# Substitutions at an antibody interface with a YHS domain-containing protein

The surface that this antibody Fv covers on its target, a YHS domain-containing protein from Actinomycetes, consists largely of loops and short strands, with a few helical residues. It mixes nonpolar side chains with charged groups and exposed backbone.

Target sequence: MEPSGKPHHGHSHEPAADHTALDPTEVAECPVMRGTMVVKTEAEENGLVREYGGQLYYLCCDSCGALWDASPEEYAG

Starting Fv: VH: QVQLVQSGAEVKKPGASVKVSCKASGYDFALYNMNWMRQAPGQGLEWMGWIVVYNDRPTYADKFQGRVTFTLDTSISTAYMELSRLRSDDTAVYYCARPFTISSYYLAYWGQGTLVTVSS VL: DVVMTQSPLSLPVTLGQPASISCRSSQSLVDLAGDTFLHWYLQKPGQSPQLLIYLVSNRASGVPDRFSGSGSGTDFTLKISRVEAEDVGVYYCMQKMPMTGTFGQGTKLEIK

Predicted complex (target, then binder):
Amino acid sequence: MEPSGKPHHGHSHEPAADHTALDPTEVAECPVMRGTMVVKTEAEENGLVREYGGQLYYLCCDSCGALWDASPEEYAG
Amino acid sequence: QVQLVQSGAEVKKPGASVKVSCKASGYDFALYNMNWMRQAPGQGLEWMGWIVVYNDRPTYADKFQGRVTFTLDTSISTAYMELSRLRSDDTAVYYCARPFTISSYYLAYWGQGTLVTVSS
Amino acid sequence: DVVMTQSPLSLPVTLGQPASISCRSSQSLVDLAGDTFLHWYLQKPGQSPQLLIYLVSNRASGVPDRFSGSGSGTDFTLKISRVEAEDVGVYYCMQKMPMTGTFGQGTKLEIK
């Protein structure tokens, strides 16, 4: 297992921050892996924010980023 | 601490509906998805589906599509599962469960279960 | 639909001996990020299920290190190095991805 700064889906370790203090404006749903919630600032730090059609989208992982980049129209809802 | 407390046992007749509640505490209810499972007596667990609480969007397992409805009352941090057109083989313990983090899928916190008995 | 198949369905074990439970999926459980969405639960008699192992091999908090998970793709194994009396119950593997979830049939572990 390599050390990584990138987010992982279903990652097992404790969150670095207390997510119980978040409010709904601080999270988004990943458009690629629907049902996966993302902390917006974490997505920003990890280069996982995209713009399409004047809207911002927050992705949960690098692989979601790659899928989005190949076909943003498929995931933008 | 995270707690999921479910409504009490129910006895129903075939053809009726049942609505099981799952009241959450110890976390921000809107941020975490809610899953529903059941277990018939002496049988294994079945995943019935989940609801994305953040945007009130349910997904139902194929077996239950058309008979189950997941709803929310966010003002009291409560999720509901309603199963309609009950049959005797719907007799089971029903569970709600929440994933560990907002972005995980494995179910870390489980309710205590609600026995629903369907008999004539 | 993803089918999860466990073997054995009944597992009598002598205290202090090892136990091994197999779980197979009808489809790969690896997503494009390389995570494998296979989890194990233990349901002790009269209790709700509890998370034991997540993402193939990670022990949940408080789970003793005599429990280990392994596998890849479609074939997975839960091992108990030395069975203790409190390990009695039904073990379930589960695939859980954003839009799907399937439990195996369960493996009932008993002390013989």
């Amino acid at each position: 297992m390599e050390p990584s700064g990138k987010p992982h889906h279903g990652h097992s370790h404790e969150p670095a921050a207390d997510h119980t203090a978040l409010d709904p404006t601080e999270v988004a749903e990943c458009p690629v892996m629907r049902g996966t919630m993302v902390v917006k600032t974490e997505a920003e730090e990890n280069g996982l924010v995209r713009e399409y059609g004047g809207q911002l989208y927050y992705l949960c992982c690098d692989s979601c980023g790659a899928l989005w980049d190949a076909s943003p129209e498929e995931y933008a809802g | 601490q995270v707690q999921l407390v479910q409504s009490g046992a129910e006895v129903k007749k075939p053809g009726a509906s049942v609505k099981v509640s799952c009241k959450a505490s110890g976390y921000d209810f809107a941020l975490y998805n809610m899953n529903w499972m059941r277990q018939a007596p002496g049988q294994g667990l079945e995943w019935m589906g989940w609801i994305v609480v953040y945007n009130d969007r349910p997904t139902y397992a194929d077996k239950f599509q058309g008979r189950v409805t997941f709803t929310l009352d966010t003002s009291i941090s409560t999720a509901y599962m309603e199963l309609s057109r009950l049959r005797s083989d719907d007799t089971a313990v029903y569970y709600c469960a929440r994933p560990f983090t907002i972005s995980s899928y494995y179910l870390a916190y489980w309710g205590q279960g609600t026995l629903v008995t369907v008999s004539s | 639909d993803v089918v999860m198949t466990q073997s054995p369905l009944s597992l009598p074990v002598t205290l202090g001996q090892p136990a091994s439970i197999s779980c197979r999926s009808s489809q790969s459980l690896v997503d494009l990020a390389g995570d494998t969405f296979l989890h194990w639960y233990l349901q002790k008699p009269g209790q709700s299920p509890q998370l034991l192992i997540y993402l193939v091999s990670n022990r949940a908090s408080g789970v003793p290190d005599r429990f280990s998970g392994s596998g890849s793709g479609t074939d997975f194994t839960l091992k108990i190095s030395r069975v203790e009396a409190e390990d009695v119950g039904v073990y379930y593997c589960m695939q859980k991805m954003p839009m799907t979830g399937t439990f195996g049939q369960g493996t009932k572990l008993e002390i013989k």

Antibody residues carry HC or LC for the heavy or light chain, and unprefixed residues belong to the target. Numbering is sequential along each chain, following no antibody scheme. All structures and binding outcomes are computed predictions, not measurements. Each candidate is made from and compared with the working design, the best variant so far.

## 1. LC Y54T

For LC Y54T, predicted binding is about unchanged relative to the working design. This framework tyrosine has no persistent target contact, which may explain the tolerance, although the variant cannot be placed reliably. Tyrosine stays.

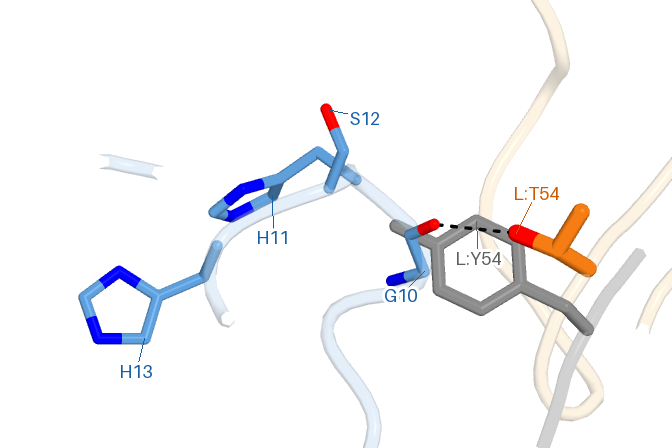
LC Y54T beside G10, H11, S12 and H13, with the old side chain gray, the new one orange and target residues blue. The close-ups each come from a single predicted structure, whose polar contacts are dashed; the text follows the consensus of the predictions, so the two can differ.

## 2. HC R57P + HC S103E

Owing to HC R57P + HC S103E, the modelled complex weakens, and the pair is dropped. HC R57 forms a salt bridge with E29 and lies against R34, while HC S103 grazes T36 and M37. Proline cannot keep that bridge, a plausible cost, but the new geometry is uncertain and neither substitution is tested alone.

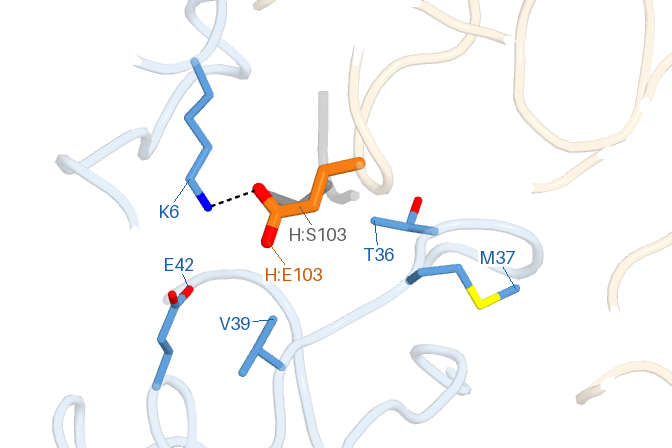
HC S103E with T36, M37, V39 and E42.

## 3. LC N58S

With LC N58S, predicted binding stays put. Neither asparagine nor serine engages the target consistently from this CDR-L2 position, and the working design stands.

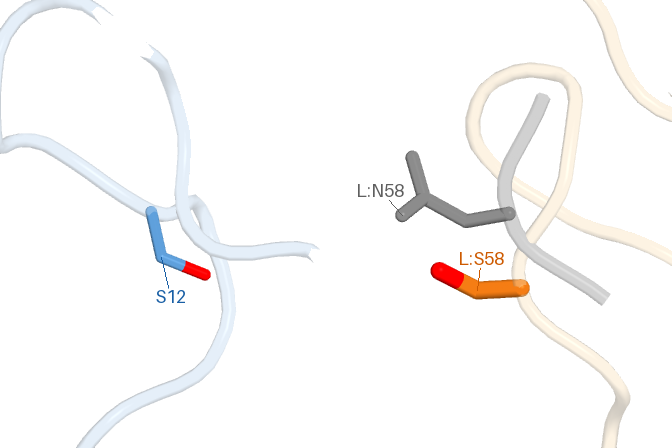
LC N58S near S12.

## 4. HC L31K + LC P98Q

The result for HC L31K + LC P98Q is that predicted binding deteriorates, so neither is kept. HC L31 rests on L22 and V27, and LC P98 skims M33, R34 and T36. A charged lysine may suit the nonpolar patch poorly, but no dependable structure emerges and the glutamine could also contribute.

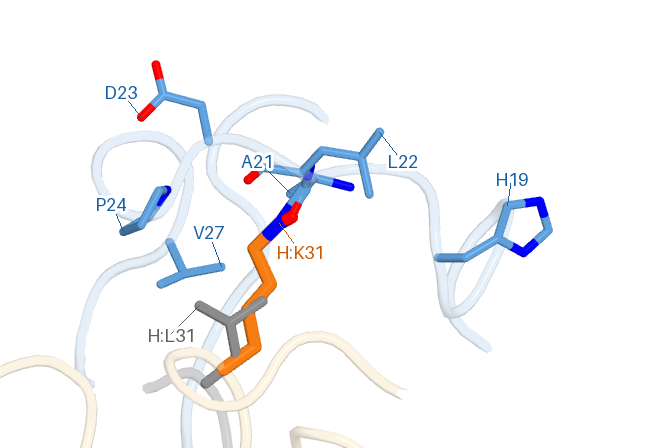
HC L31K with L22, P24 and V27.

## 5. HC F100Y

HC F100Y leaves computed binding essentially level with the working design. The phenylalanine has no stable target contact to lose, and the tyrosine's placement is unresolved. Phenylalanine is retained.

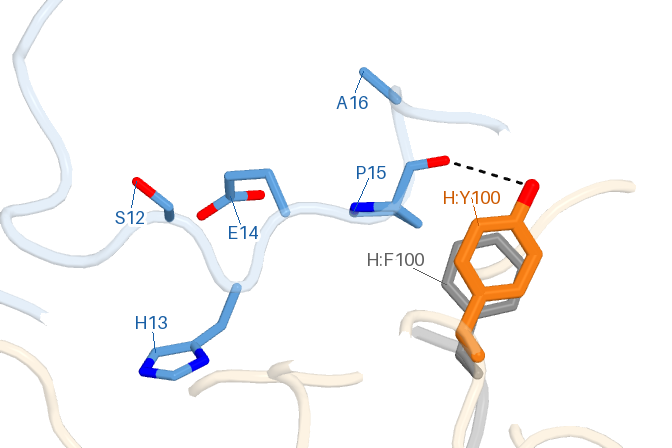
HC F100Y near H13, E14 and P15.

## 6. HC D28T

Through HC D28T, the modelled complex strengthens. Aspartate only brushes T20, L22, D23 and P24, whereas threonine hydrogen-bonds to the T20 backbone and packs against P24. HC L31 also gains contact with P24. Threonine's hydroxyl and methyl groups appear to suit exposed backbone beside a proline ring, and removing a negative charge near D23 may help. The substitution is carried forward.

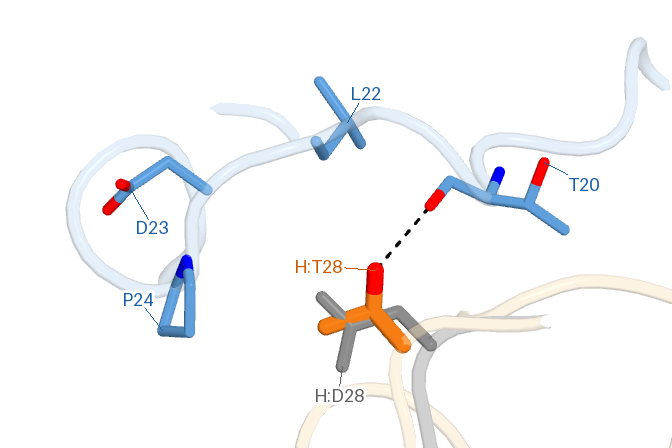
HC D28T with T20, L22, D23 and P24.

## 7. LC A33Y

After LC A33Y, expected binding stays about where it was. Alanine lightly touches C61 and S63; tyrosine reaches H9, V32, M33, S63, C64 and L67, and LC F37 meets M33. However, LC L32 loses its backbone hydrogen bond to S63 and its packing against L67. Gains and losses seem to cancel, and alanine stays.

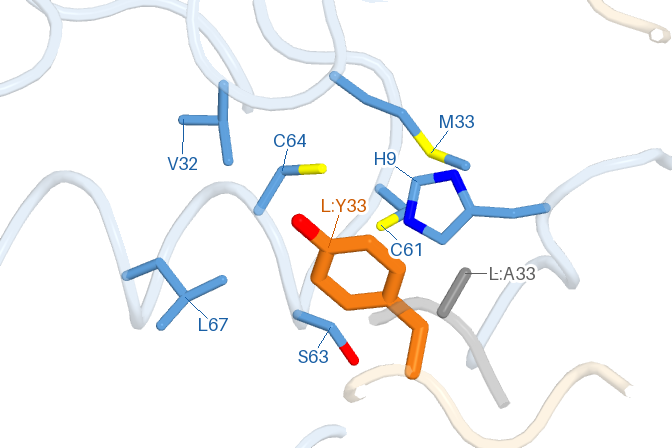
LC A33Y among H9, V32, M33, C61, S63, C64 and L67.

## 8. HC Y105N + LC L32P

For HC Y105N + LC L32P, the prediction is that binding deteriorates. HC Y105 contacts M33 and hydrogen-bonds to T36, while LC L32 engages S63 and L67. Asparagine lacks the ring, and proline restricts the backbone and removes its amide hydrogen. Either could matter, but the variant has no trustworthy structure. Both are discarded.

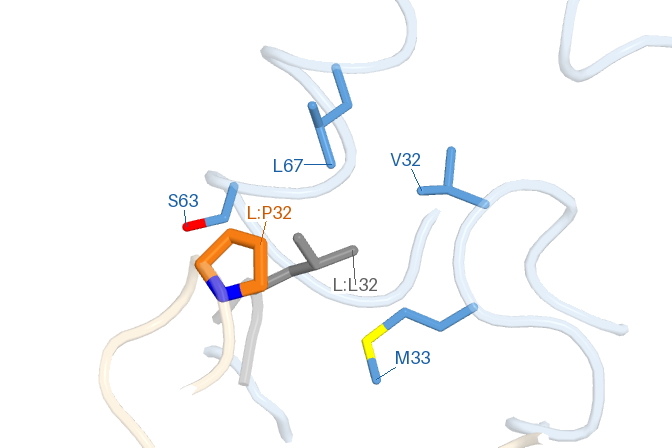
LC L32P with V32, M33, S63 and L67.

## 9. LC F37Q

LC F37Q improves predicted binding relative to the working design and is adopted. Phenylalanine makes only marginal contact with H9, and glutamine holds no steady contact. The antibody shifts, and LC D31 comes against M33. The benefit may therefore be indirect; the glutamine's own contacts do not explain it.

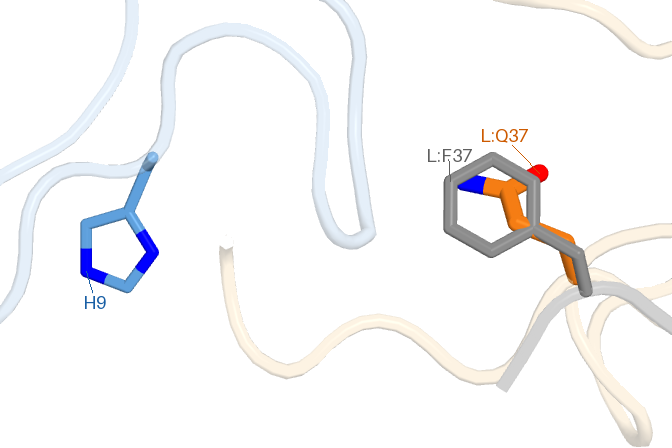
LC F37Q near H9.

## 10. HC G26N

Under HC G26N, the modelled complex remains about as strong as before. The binding orientation moves, but neither residue has a lasting target contact. Glycine is kept.

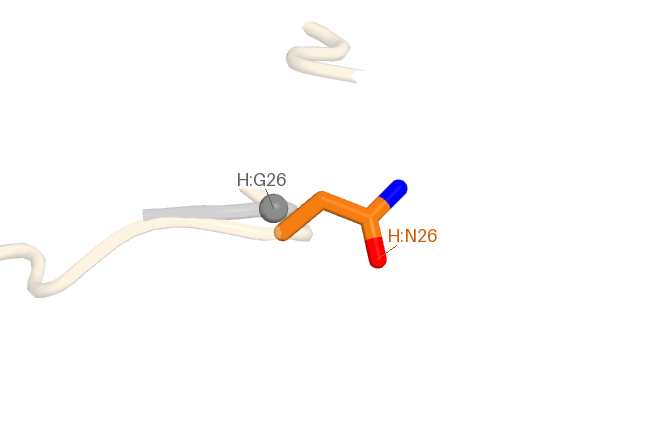
HC G26N, with no target residue close enough to be drawn.

## 11. HC Y105L + LC L32Q

With HC Y105L + LC L32Q, predicted binding goes down sharply, and the pair is dropped. LC Q32 preserves the leucine's contacts with M33, S63 and L67, whereas HC L105 loses the tyrosine's hold on M33 and T36. As the antibody shifts, HC T28 gains packing against P24 and HC Y54 loses its hydrogen bond to that residue's backbone. The contacts implicate HC Y105L, though its effect is not isolated.

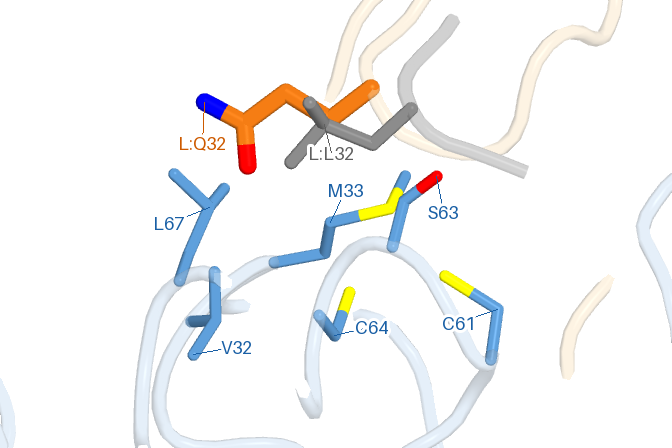
LC L32Q with M33, S63 and L67.

## 12. HC N33S

The outcome for HC N33S is poorer predicted binding. Asparagine hydrogen-bonds to the G35 backbone, which the shorter serine apparently cannot reach. The complex rearranges, and HC Y54 loses both its packing and its hydrogen bond at P24. Asparagine stays.

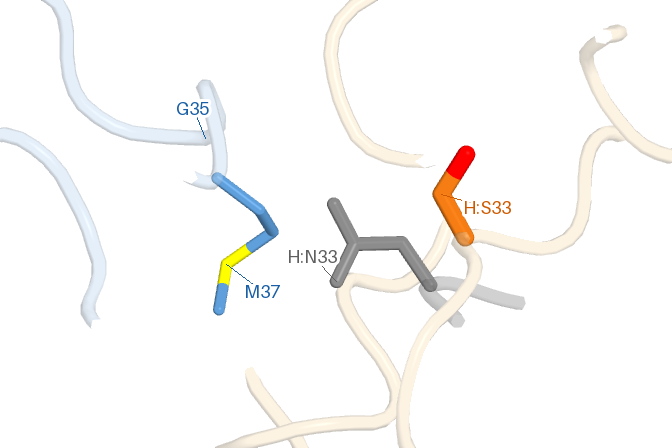
HC N33S beside G35 and M37.

## 13. HC Y105F

For HC Y105F, computed binding is about unchanged. Phenylalanine gives up the M33 packing and T36 hydrogen bond and merely grazes G35 and T36. In the shifted complex, HC Y54 also loses its bond to the P24 backbone. The hydroxyl thus seems dispensable, and the poorer candidates bearing asparagine or leucine here suggest, without proving, that aromatic bulk matters. Tyrosine is retained.

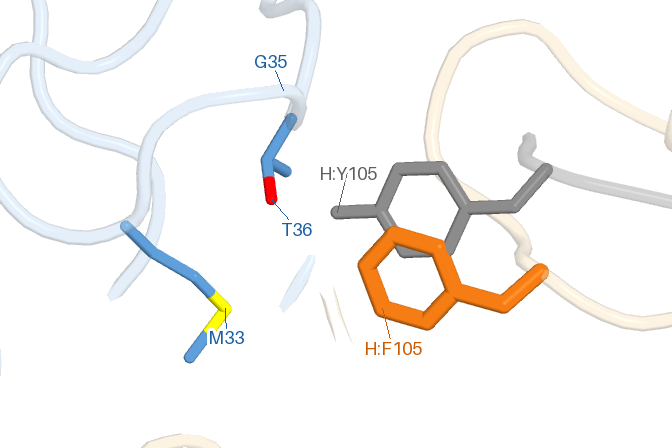
HC Y105F with M33, G35 and T36.

## 14. LC D31M

Owing to LC D31M, the modelled complex weakens. Both side chains lie against M33, but with methionine the antibody moves and HC Y105 loses its own M33 contact. That contact also disappears harmlessly with HC Y105F, so it is an incomplete explanation. Aspartate stays.

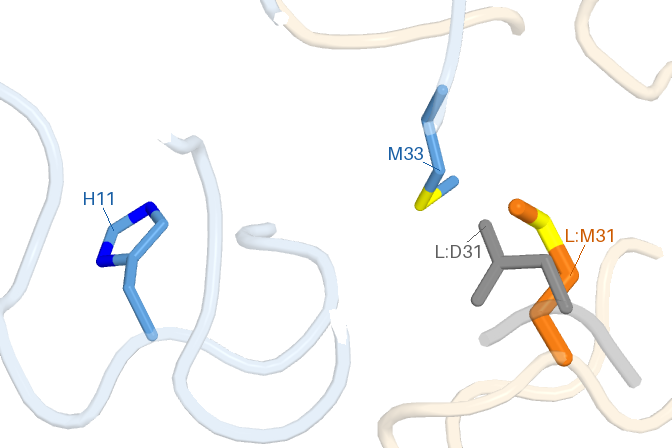
LC D31M near H11 and M33.

## 15. HC L31V

With HC L31V, predicted binding goes up. Valine keeps the contacts with P24 and V27 and relinquishes L22. HC T28 gains packing against P24 and HC I102 against V38, although HC Y54 loses its bond to the P24 backbone. A more compact nonpolar residue may let neighbouring loops settle closer. Valine enters the working design.

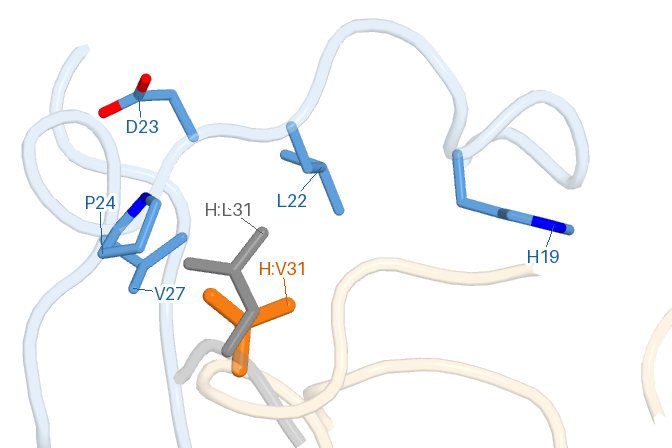
HC L31V with L22, P24 and V27.

## 16. HC V52K

The result for HC V52K is a large deterioration in predicted binding. Valine sits at the margins of E29, G35 and M37. Lysine forms a salt bridge with E29, while HC A30 gains contact with P24 and LC P98 with G35. Yet HC N33 and HC Y54 lose their hydrogen bonds to the backbones of G35 and V27, respectively. Accommodating the long side chain probably costs more than the bridge returns, and valine stays.

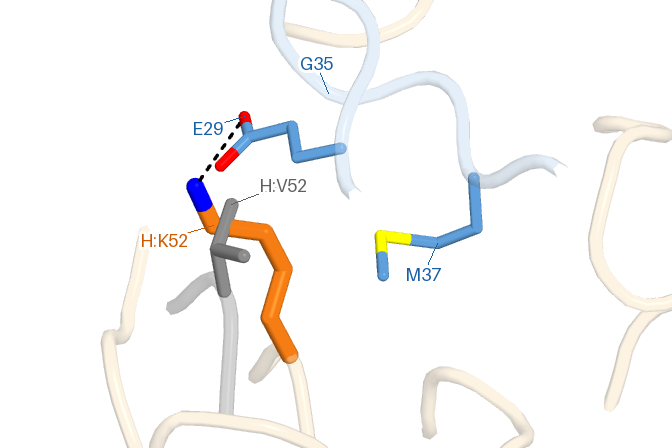
HC V52K with E29, G35 and M37.

## 17. HC A30I

HC A30I leaves expected binding comparable to that of the working design. Isoleucine turns a glancing contact with P24 into packing, and HC Y54 regains its bond to the P24 backbone. The contacts do not explain why no advantage follows. Alanine is kept.

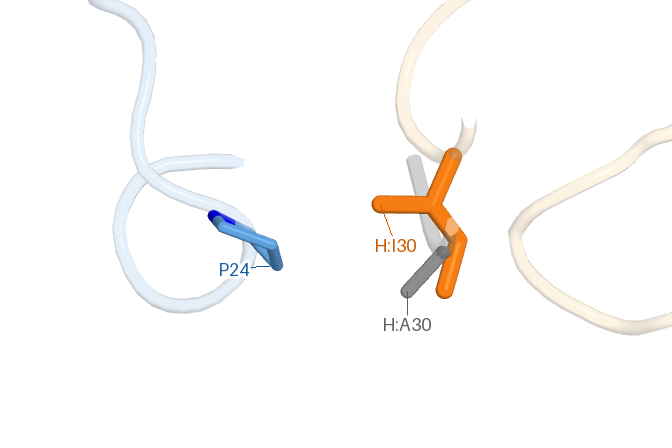
HC A30I beside P24.

## 18. HC Y32F + HC N55R

Through HC Y32F + HC N55R, the modelled complex strengthens, and both are adopted. HC F32 packs against H19 and T20, where tyrosine only skimmed H19. HC R55 replaces a hydrogen bond to E29 with packing and a salt bridge. HC T101 and the HC I102 backbone also engage H19, and HC Y54 recovers its P24 hydrogen bond. Closer ring packing and charge pairing are both plausible causes, and their shares cannot be separated.

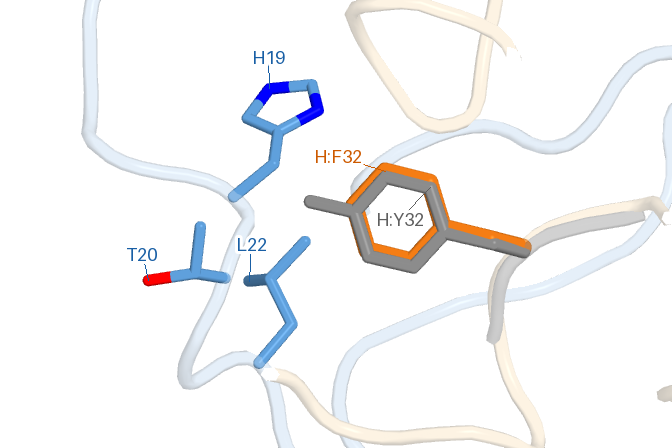
HC Y32F with H19, T20 and L22.

## The resulting interface

The best design combines HC D28T + HC L31V + HC Y32F + HC N55R + LC F37Q. Its predicted binding is far better than that of the starting Fv, and its interface is modelled with confidence.

Final Fv: VH: QVQLVQSGAEVKKPGASVKVSCKASGYTFAVFNMNWMRQAPGQGLEWMGWIVVYRDRPTYADKFQGRVTFTLDTSISTAYMELSRLRSDDTAVYYCARPFTISSYYLAYWGQGTLVTVSS VL: DVVMTQSPLSLPVTLGQPASISCRSSQSLVDLAGDTQLHWYLQKPGQSPQLLIYLVSNRASGVPDRFSGSGSGTDFTLKISRVEAEDVGVYYCMQKMPMTGTFGQGTKLEIK

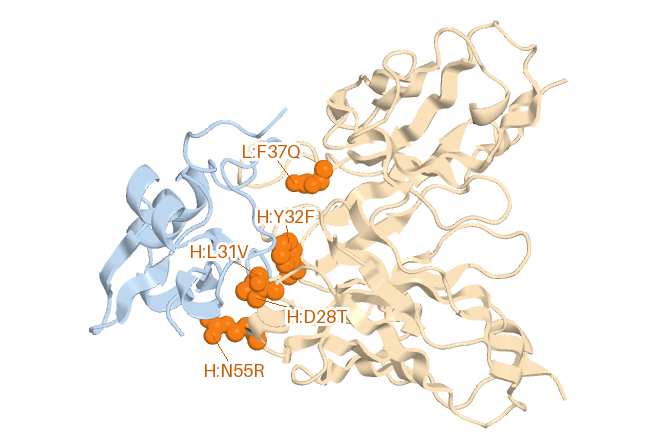
The whole final complex, with the target pale blue, the binder pale orange and side chains that differ from the start as orange spheres.

Against the stretch from H19 to V27, the predictions favor a small hydrogen-bonding residue like HC T28, a compact nonpolar one like HC V31 and, as part of a pair with HC R55, the ring of HC F32. HC Y54 and HC I102 extend this packing to M37, while HC N33 supplies an amide that reaches the G35 backbone. Arginines at HC 55 and HC 57 complement E29. Around M33 and T36, an aromatic residue at HC 105 appears preferable, alongside aspartate at LC 31, with LC L32 reaching on to S63 and L67. Glutamine is favored over phenylalanine at LC 37.

The predictions disfavor serine at HC 33, lysine at HC 52 and methionine at LC 31. Paired substitutions cast less certain doubt on lysine at HC 31 and proline at HC 57 or LC 32. Added contacts alone do not assure better predicted binding, particularly when they come at the expense of hydrogen bonds to the V27 and G35 backbones.